The target was a DUF433 domain-containing protein from a Chloroflexota bacterium.

Target sequence: MSPVLIERREDVCRGSPIIKGTRIRVADVVRYYRLLAREMVIERIVQALPHLTPEQVRAALDYYDRHRDEIERELREEDRLFAEHGEP

Starting antibody Fv, numbered sequentially along each chain: VH: QVQLPESGPRLVKPSETLSLTCSVSGESIDSSIIQWTWIRQHPGKGLEWIGNILLDGITLYSPSLKTRLTISIDTSKNQFYLRLNSATAADTAVYYCARIVLYYNEDTGKVIAMDVWGQGTTVTVSS VL: DIVMTQSPLSLPVTPGEPASISCRSSQSLVNIEGDNILDWYLQKPGQSPQLLIYLASNRYSGVPDRFSGSGSGTYFTLKISRVEAEDVGVYYCMQLLQLPYTFGQGTKVEIK

In silico complex, binder last:
Amino acid sequence: MSPVLIERREDVCRGSPIIKGTRIRVADVVRYYRLLAREMVIERIVQALPHLTPEQVRAALDYYDRHRDEIERELREEDRLFAEHGEP
Amino acid sequence: QVQLPESGPRLVKPSETLSLTCSVSGESIDSSIIQWTWIRQHPGKGLEWIGNILLDGITLYSPSLKTRLTISIDTSKNQFYLRLNSATAADTAVYYCARIVLYYNEDTGKVIAMDVWGQGTTVTVSS
Amino acid sequence: DIVMTQSPLSLPVTPGEPASISCRSSQSLVNIEGDNILDWYLQKPGQSPQLLIYLASNRYSGVPDRFSGSGSGTYFTLKISRVEAEDVGVYYCMQLLQLPYTFGQGTKVEIK
């Protein structure tokens, strides 16, 4: 794979998969992916996260497709903590 | 309880900068669940989305305002801010802060909504 | 931009009677998971907006069950089965599917 666009760093986001060179997790991109219409979803995510390139967004979504269980567990745990502590 | 009181000057002169603060109480977890949001409502009119600030300080702006708009956050003070440069009478409105949430509550299901709003603060742009 | 169009814009009602408000979007509000990303808010006189319905049909916590939401795709309805005096105010639909987020014009519900 020519450029490696997804990485893990122990000191960033507790080792969660991130877009290389950022603090944006694959899980963050996936949460936005859930909001948007499938058509033009890459462009709409980039509109929402304008420092990301389409290639970075595709890489995050490709990672998600290959690692669904991991990313969905991360999102579920965050949701659980928010439901316990963050609801009004 | 999460509360989002808005504060700032109620009168702004034309061409000056409109500046508001949203003070957040009941700090939430660090995640992409929350987008901190500014909404406004012109006199006798409906609601207009202004912009959001996300994790790592990423900002999303309404296209109609983005050339004049800055939204920022200070996590040490638990506040986020609205700056709208070159104010005109057309910027007279009630300004609300709010939060947009996206998450799954295993008892009640998926939530995508603005679940908490501030009380609103009126800003008048006038000589 | 997704244009949100409400009807009617003014809705005088008699207490105890049903009320219905429609909201139409210029594009489908369905996300990739099949959810309709459409909210309903009530702004009571002198107050900030409050969430009533999210995802087209889910009542938010504390909202009376006389409020119900329905619809999918591009057409949505908020119904109040028996209007009460406390239900007066302006009702807004809003889409959170894509930027810029947009509201309907509002429907003012008031007692005849």
């Amino acid at each position: 794979m020519s450029p490696v666009l997804i990485e893990r760093r122990e000191d960033v986001c507790r080792g969660s998969p991130i877009i290389k060179g950022t603090r944006i997790r694959v899980a963050d991109v996936v949460r936005y992916y859930r909001l948007l219409a499938r058509e033009m979803v890459i462009e709409r995510i980039v509109q929402a996260l304008p420092h990301l390139t389409p290639e970075q967004v595709r890489a995050a979504l490709d990672y998600y497709d290959r690692h669904r269980d991991e990313i969905e567990r991360e999102l579920r745990e965050e949701d659980r903590l928010f439901a316990e502590h963050g609801e009004p | 309880q999460v509360q989002l009181p808005e504060s700032g000057p109620r009168l702004v002169k034309p061409s000056e900068t409109l500046s508001l603060t949203c003070s957040v109480s009941g700090e939430s977890i660090d995640s992409s669940i929350i987008q901190w949001t500014w909404i406004r409502q012109h006199p006798g009119k409906g609601l207009e989305w202004i912009g959001n600030i996300l994790l790592d300080g990423i900002t999303l702006y309404s296209p109609s305002l983005k050339t004049r708009l800055t939204i920022s956050i200070d996590t040490s003070k638990n506040q986020f801010y609205l700056r709208l440069n070159s104010a005109t009478a057309a910027d007279t409105a009630v300004y609300y802060c709010a939060r947009i949430v996206l998450y799954y509550n295993e008892d009640t299901g998926k939530v995508i909504a603005m679940d908490v709003w501030g009380q609103g603060t009126t800003v008048t742009v006038s000589s | 931009d997704i244009v949100m169009t409400q009807s009617p814009l003014s809705l005088p009602v008699t207490p105890g009677e049903p009320a219905s408000i429609s909201c139409r979007s210029s594009q489908s509000l369905v996300n990739i998971e099949g959810d309709n990303i459409l909210d309903w808010y009530l702004q009571k006189p002198g107050q900030s907006p409050q969430l009533l319905i999210y995802l087209a049909s889910n009542r938010y916590s504390g909202v009376p069950d006389r409020f119900s939401g329905s619809g999918s795709g591009t057409y949505f309805t908020l119904k109040i089965s028996r209007v009460e005096a406390e239900d007066v105010g302006v009702y807004y639909c809003m889409q959170l599917l894509q930027l810029p987020y947009t509201f309907g014009q509002g429907t003012k519900v008031e007692i005849k």

Binding was never measured, and every structure and outcome here was computed.

## Step 1: VH 55, 102 and 104

Swapping VH leucine 55 to phenylalanine, leucine 102 to tyrosine and tyrosine 104 to serine gave far lower predicted affinity than the starting design. VH Leu55 had made no steady contact, while in CDR-H3, Leu102 and Tyr104 had hydrogen-bonded through their backbones to target Arg31 and Asp79. The variant could not be placed reliably, leaving the cause unclear.

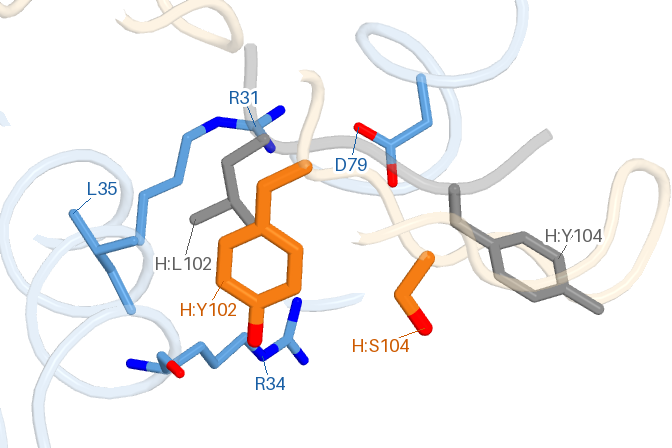
VH leucine 102 to tyrosine and tyrosine 104 to serine near target Arg31, Leu35 and Asp79, with old side chains gray, new ones orange and target residues blue. Only one of the repeated predictions is pictured each time, with dashes for its possible hydrogen bonds; the text follows the consensus of the predictions, so the two can differ.

## Step 2: VH 33 and 34, VL 32

The predicted effect of swapping VH isoleucines 33 and 34 to leucine and VL isoleucine 32 to tryptophan was much weaker binding. Both VH isoleucines had rested against target Phe82, and VL Ile32 against target Tyr33, Arg34, Ala37 and Arg38. No trustworthy complex emerged; tryptophan may have been too bulky.

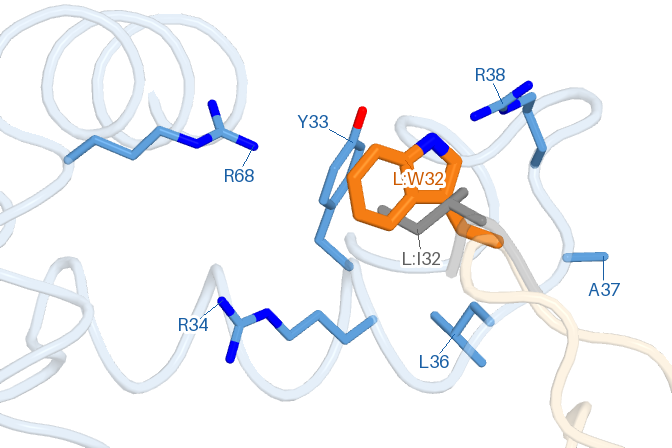
VL isoleucine 32 to tryptophan near target Tyr33, Arg34, Ala37 and Arg38.

## Step 3: VH 101 and 103

Swapping VH valine 101 to tyrosine and tyrosine 103 to tryptophan was predicted to reduce affinity sharply. Both original CDR-H3 residues had touched target Phe82, and VH Tyr103 had hydrogen-bonded to target Glu87. The variant's placement was uncertain, though larger rings could have crowded this patch.

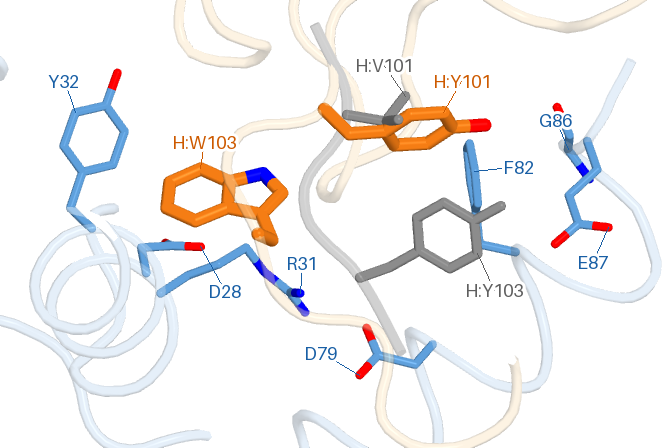
VH valine 101 to tyrosine and tyrosine 103 to tryptophan, overlaid on the earlier pose, near target Phe82 and Glu87.

## Step 4: VH 32 and 56

Swapping VH serine 32 to arginine and aspartate 56 to glutamate was expected to leave the antibody better able to bind. In CDR-H1, serine's hydrogen bond to target Asp28 became a salt bridge, and the arginine also bonded to the target Arg23 backbone, despite sitting near the positive target Arg25. In CDR-H2, glutamate kept the salt bridge to target Arg23 and reached Ile24. Longer, complementary charged side chains plausibly helped, and the pair was carried forward as the current lead.

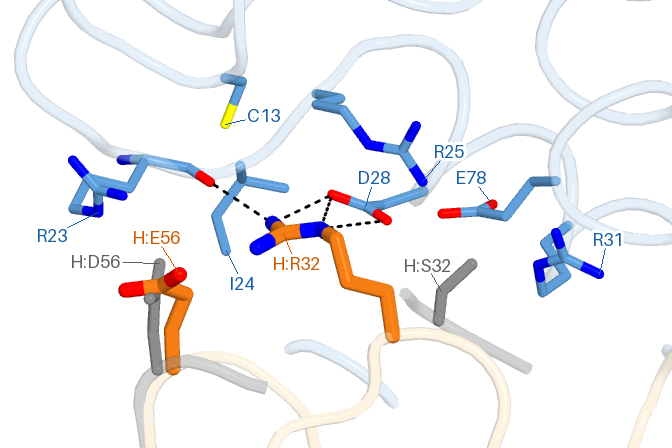
VH serine 32 to arginine and aspartate 56 to glutamate near target Arg23, Ile24, Arg25 and Asp28.

## Step 5: VH 32 and 55, VL 97

With VH arginine 32 to histidine, VH leucine 55 to proline and VL leucine 97 to serine, modelled affinity was lower than the current lead's. Histidine hydrogen-bonded to target Asp28 but gave up the salt bridge, and proline lost leucine's contact with that aspartate. VL Ser97 gained a backbone bond to target Ala37 but left Leu36. The looser hold on target Asp28 may have outweighed that gain.

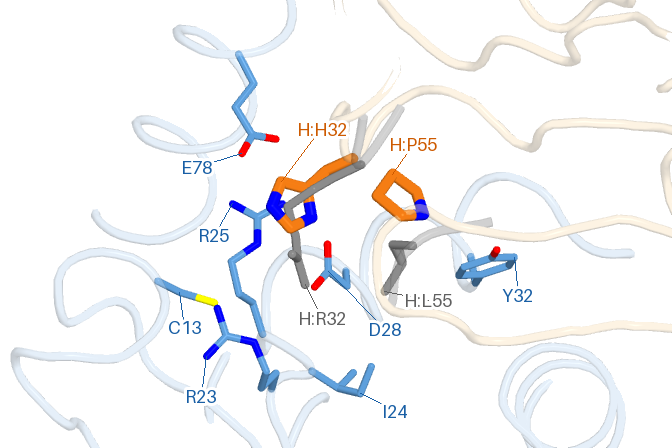
VH arginine 32 to histidine and leucine 55 to proline near target Arg23, Arg25 and Asp28.

## Step 6: VH 60, VL 31

The computed effect of VH leucine 60 to isoleucine and VL asparagine 31 to methionine was weaker binding. Isoleucine kept the contacts with target Ala48 and Pro50. Methionine, in CDR-L1, lay against target Leu35 and Leu36 but lost asparagine's hydrogen bond to the Arg34 backbone, a plausible cost.

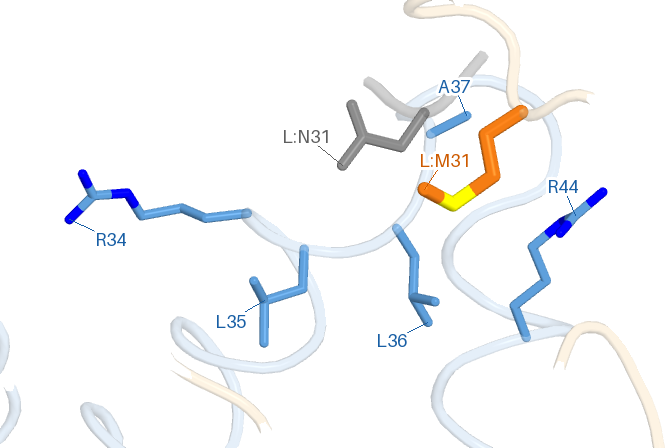
VL asparagine 31 to methionine near target Arg34, Leu35 and Leu36.

## Step 7: VH 99, VL 30

Swapping VH arginine 99 to tyrosine and VL valine 30 to arginine was predicted to reduce affinity. Tyrosine gave up a hydrogen bond to the target Gly86 backbone and only grazed Phe82, while VL 30 stayed marginal. VH Tyr103 also lost contact with target Ala83 and Glu87, suggesting a less settled CDR-H3.

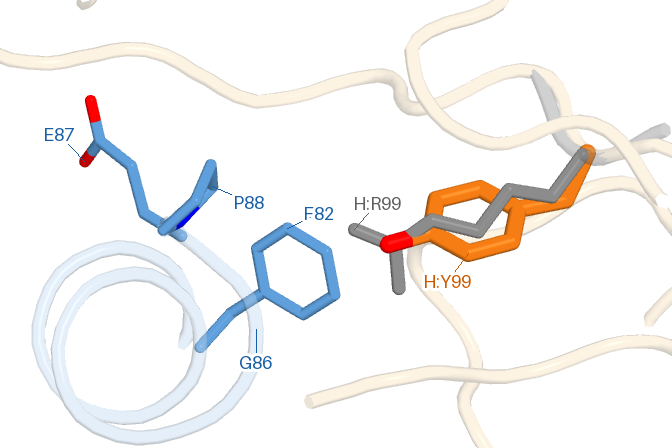
VH arginine 99 to tyrosine near target Phe82, Gly86 and Glu87.

## Step 8: VH 32 and 112, VL 32

Swapping VH arginine 32 to phenylalanine, VH isoleucine 112 to threonine and VL isoleucine 32 to asparagine was expected to leave the antibody far less able to bind. This removed the charge paired with target Asp28 and made side chains touching target Leu35, Tyr33 and Arg34 polar. Without a dependable complex, the cause remained open.

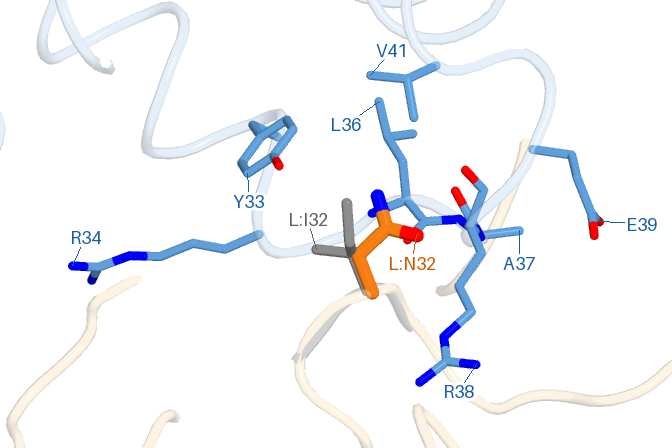
VL isoleucine 32 to asparagine, overlaid on the earlier pose, near target Tyr33, Arg34 and Leu36.

## Step 9: VH 33, 60 and 110

With VH isoleucine 33 to arginine, leucine 60 to asparagine and lysine 110 to glutamine, predicted affinity was far higher than the current lead's. VH Arg33 kept isoleucine's contacts with target Arg31, Glu78 and Phe82, and added salt bridges to Glu78 and Asp79 and a bond to the Glu78 backbone. Arginine's long stem and charged tip seemed to suit this partly aromatic, partly acidic helical surface, despite the nearby target Arg31.

VH Asn60 traded nonpolar contact for a hydrogen bond to the target Ala48 backbone, and VH Gln110 reached target Leu35, where lysine had made no steady contact. VH Tyr103 lost its bond to target Glu87. The swaps' separate contributions were unknown, and all three entered the current lead.

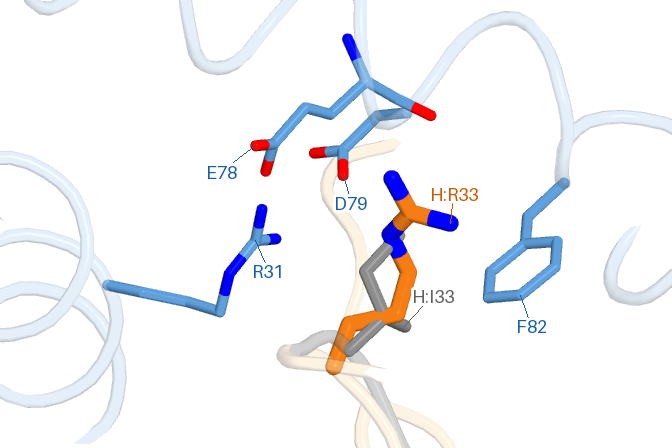
VH isoleucine 33 to arginine near target Arg31, Glu78, Asp79 and Phe82.

## Step 10: VL 54 and 61

The predicted effect of VL tyrosine 54 to glutamine and serine 61 to threonine was binding neither appreciably stronger nor weaker. These framework and CDR-L2 residues had only brushed the target's tail around Glu87, and their replacements made no steady contact. That edge apparently mattered little, and the swaps were not kept.

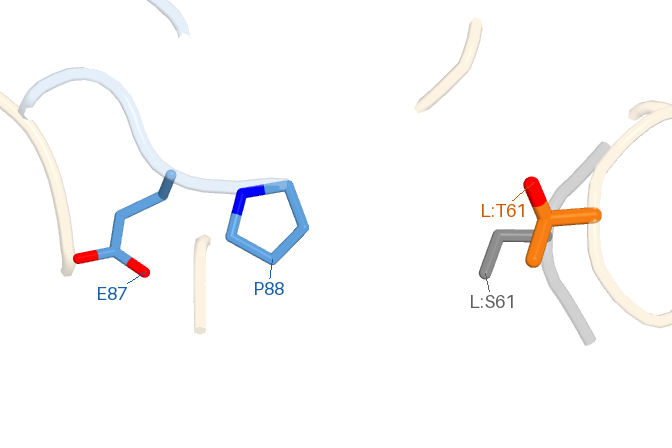
VL serine 61 to threonine near target Glu87 and Pro88.

## Step 11: VH 33, 56 and 102

Swapping VH arginine 33 and glutamate 56 to phenylalanine, with leucine 102 to isoleucine, was predicted to reduce affinity. The rings kept much of the surface contact but could not form the salt bridges to target Glu78, Asp79 and Arg23. VH 102 shifted from target Tyr32 to Arg31. Lost charge pairing was the likeliest explanation.

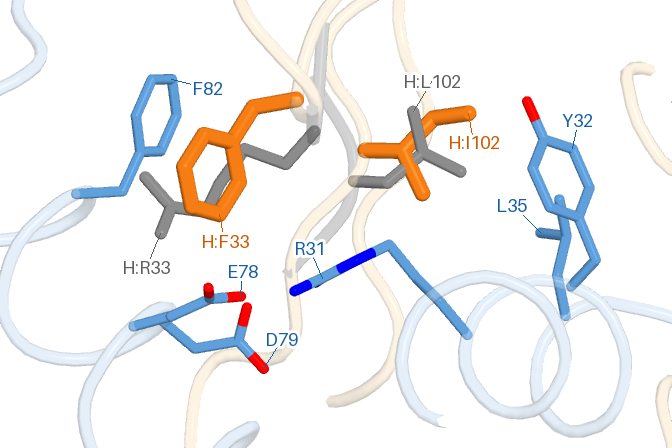
VH arginine 33 to phenylalanine and leucine 102 to isoleucine near target Arg31, Tyr32, Glu78 and Asp79.

## Step 12: VH 33 and 54, VL 99

Swapping VH arginine 33 to phenylalanine, VH leucine 54 to tyrosine and VL leucine 99 to alanine was expected to leave the antibody much less able to bind. The salt bridges to target Glu78 and Asp79 went again. VH Tyr54 bonded to the target Ala48 backbone, but VH Asn60 stopped doing so. In CDR-L3, alanine surrendered most of leucine's hold on target Gln47 and Ala48, perhaps deepening the loss.

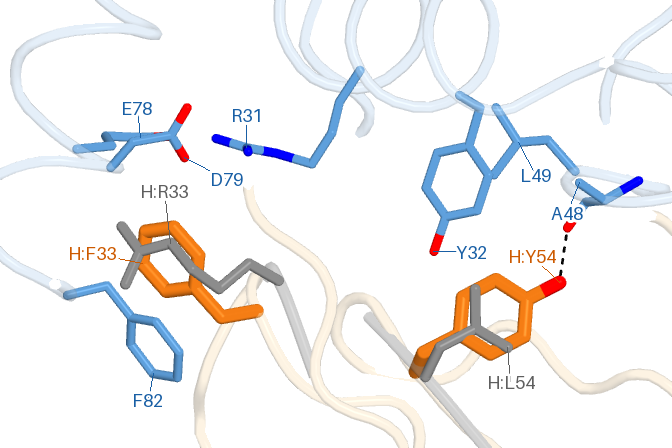
VH arginine 33 to phenylalanine and leucine 54 to tyrosine near target Tyr32, Ala48, Glu78 and Asp79.

## Step 13: VH 102, VL 31 and 59

With VH leucine 102 to aspartate, VL asparagine 31 to glutamine and VL arginine 59 to methionine, modelled affinity was far lower. VH Leu102 had leaned on target Tyr32, VL Asn31 had bonded to the target Arg34 and Leu35 backbones, and VL Arg59 had no steady contact. No reliable placement emerged, but a charge at a nonpolar contact or an overlong amide could have been responsible.

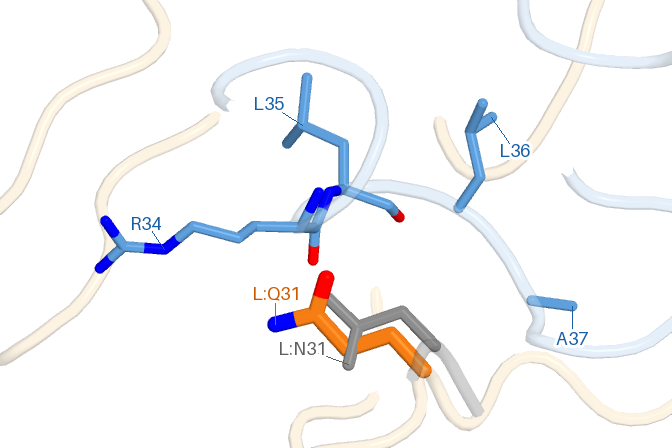
VL asparagine 31 to glutamine, overlaid on the earlier pose, near target Arg34, Leu35 and Leu36.

## Step 14: VH 58, 99 and 102

The computed effect of VH isoleucine 58 to valine, arginine 99 to tyrosine and leucine 102 to methionine was much weaker binding. Valine exchanged target His51 for Pro50, methionine touched more of the target, and VH 99 made no steady contact either way. Hydrogen bonds from VH Gln35 to target Tyr32 and VL Asn31 to target Leu35 disappeared, but the contacts did not explain so large a drop.

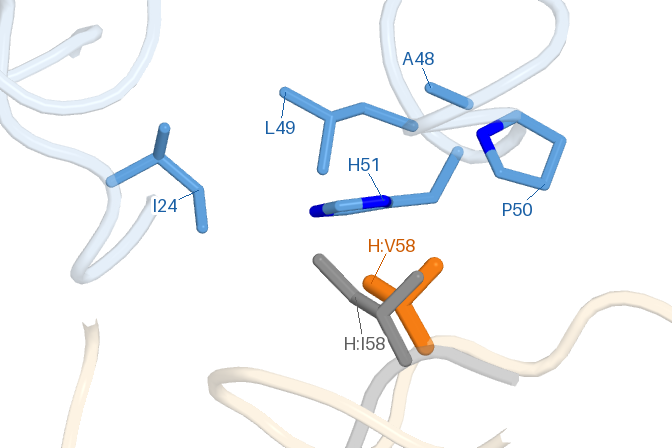
VH isoleucine 58 to valine near target Leu49, Pro50 and His51.

## Step 15: VH 32 and 35, VL 32

Swapping VH arginine 32 to phenylalanine, VH glutamine 35 to tryptophan and VL isoleucine 32 to serine was predicted to reduce affinity greatly. Tryptophan kept the hydrogen bond to target Tyr32, and serine traded nonpolar contact with target Tyr33 and Arg34 for bonds to their backbones. Phenylalanine lost the salt bridge to target Asp28, and VH Glu56 lost its own to target Arg23. The new hydrogen bonds apparently could not compensate.

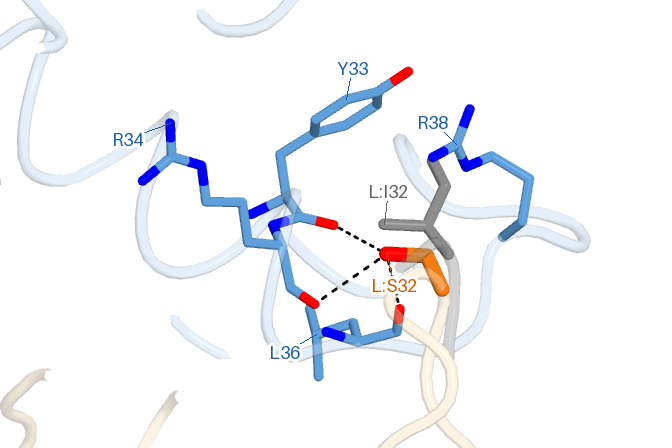
VL isoleucine 32 to serine near target Tyr33, Arg34, Leu36 and Arg38.

## The design and its target

The best design came from step 9 and was predicted to bind far better than the start, with a confidently modelled interface. It carried VH Arg32, Arg33, Glu56, Asn60 and Gln110, with VL unchanged.

Final sequence: VH: QVQLPESGPRLVKPSETLSLTCSVSGESIDSRRIQWTWIRQHPGKGLEWIGNILLEGITNYSPSLKTRLTISIDTSKNQFYLRLNSATAADTAVYYCARIVLYYNEDTGQVIAMDVWGQGTTVTVSS VL: DIVMTQSPLSLPVTPGEPASISCRSSQSLVNIEGDNILDWYLQKPGQSPQLLIYLASNRYSGVPDRFSGSGSGTYFTLKISRVEAEDVGVYYCMQLLQLPYTFGQGTKVEIK

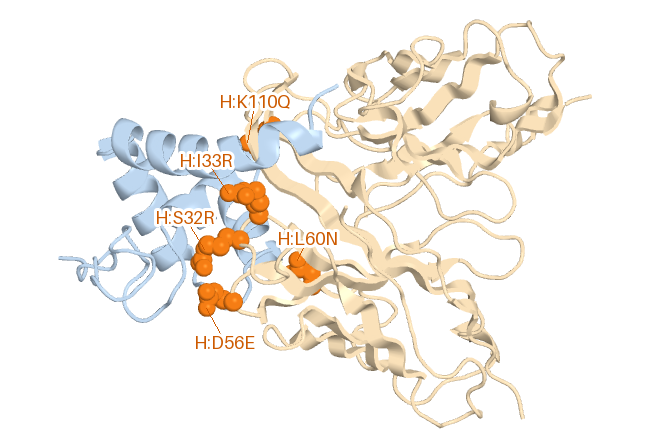
The whole final complex, with the target pale blue, the binder pale orange and changed side chains as orange spheres.

Swaps always came in groups, so each preference is an inference. The predictions favored complementary charges: arginine at VH 32 for target Asp28, arginine at VH 33 for target Glu78 and Asp79, and glutamate at VH 56 for target Arg23. They also favored amides at VH 60 and VL 31 for target backbone, and at VH 35 for target Tyr32.

Around these, the preferred design kept aliphatic side chains: VH Ile34 on target Phe82, VH Leu102 on Tyr32, VH Ile112 on Leu35, VL Ile32 on Tyr33 and Arg34, and VL Leu99 on Gln47 and Ala48. The predictions argued against replacing the charged anchors with rings, enlarging the CDR-H3 side chains beside target Phe82, or shrinking the aliphatic contacts or making them polar.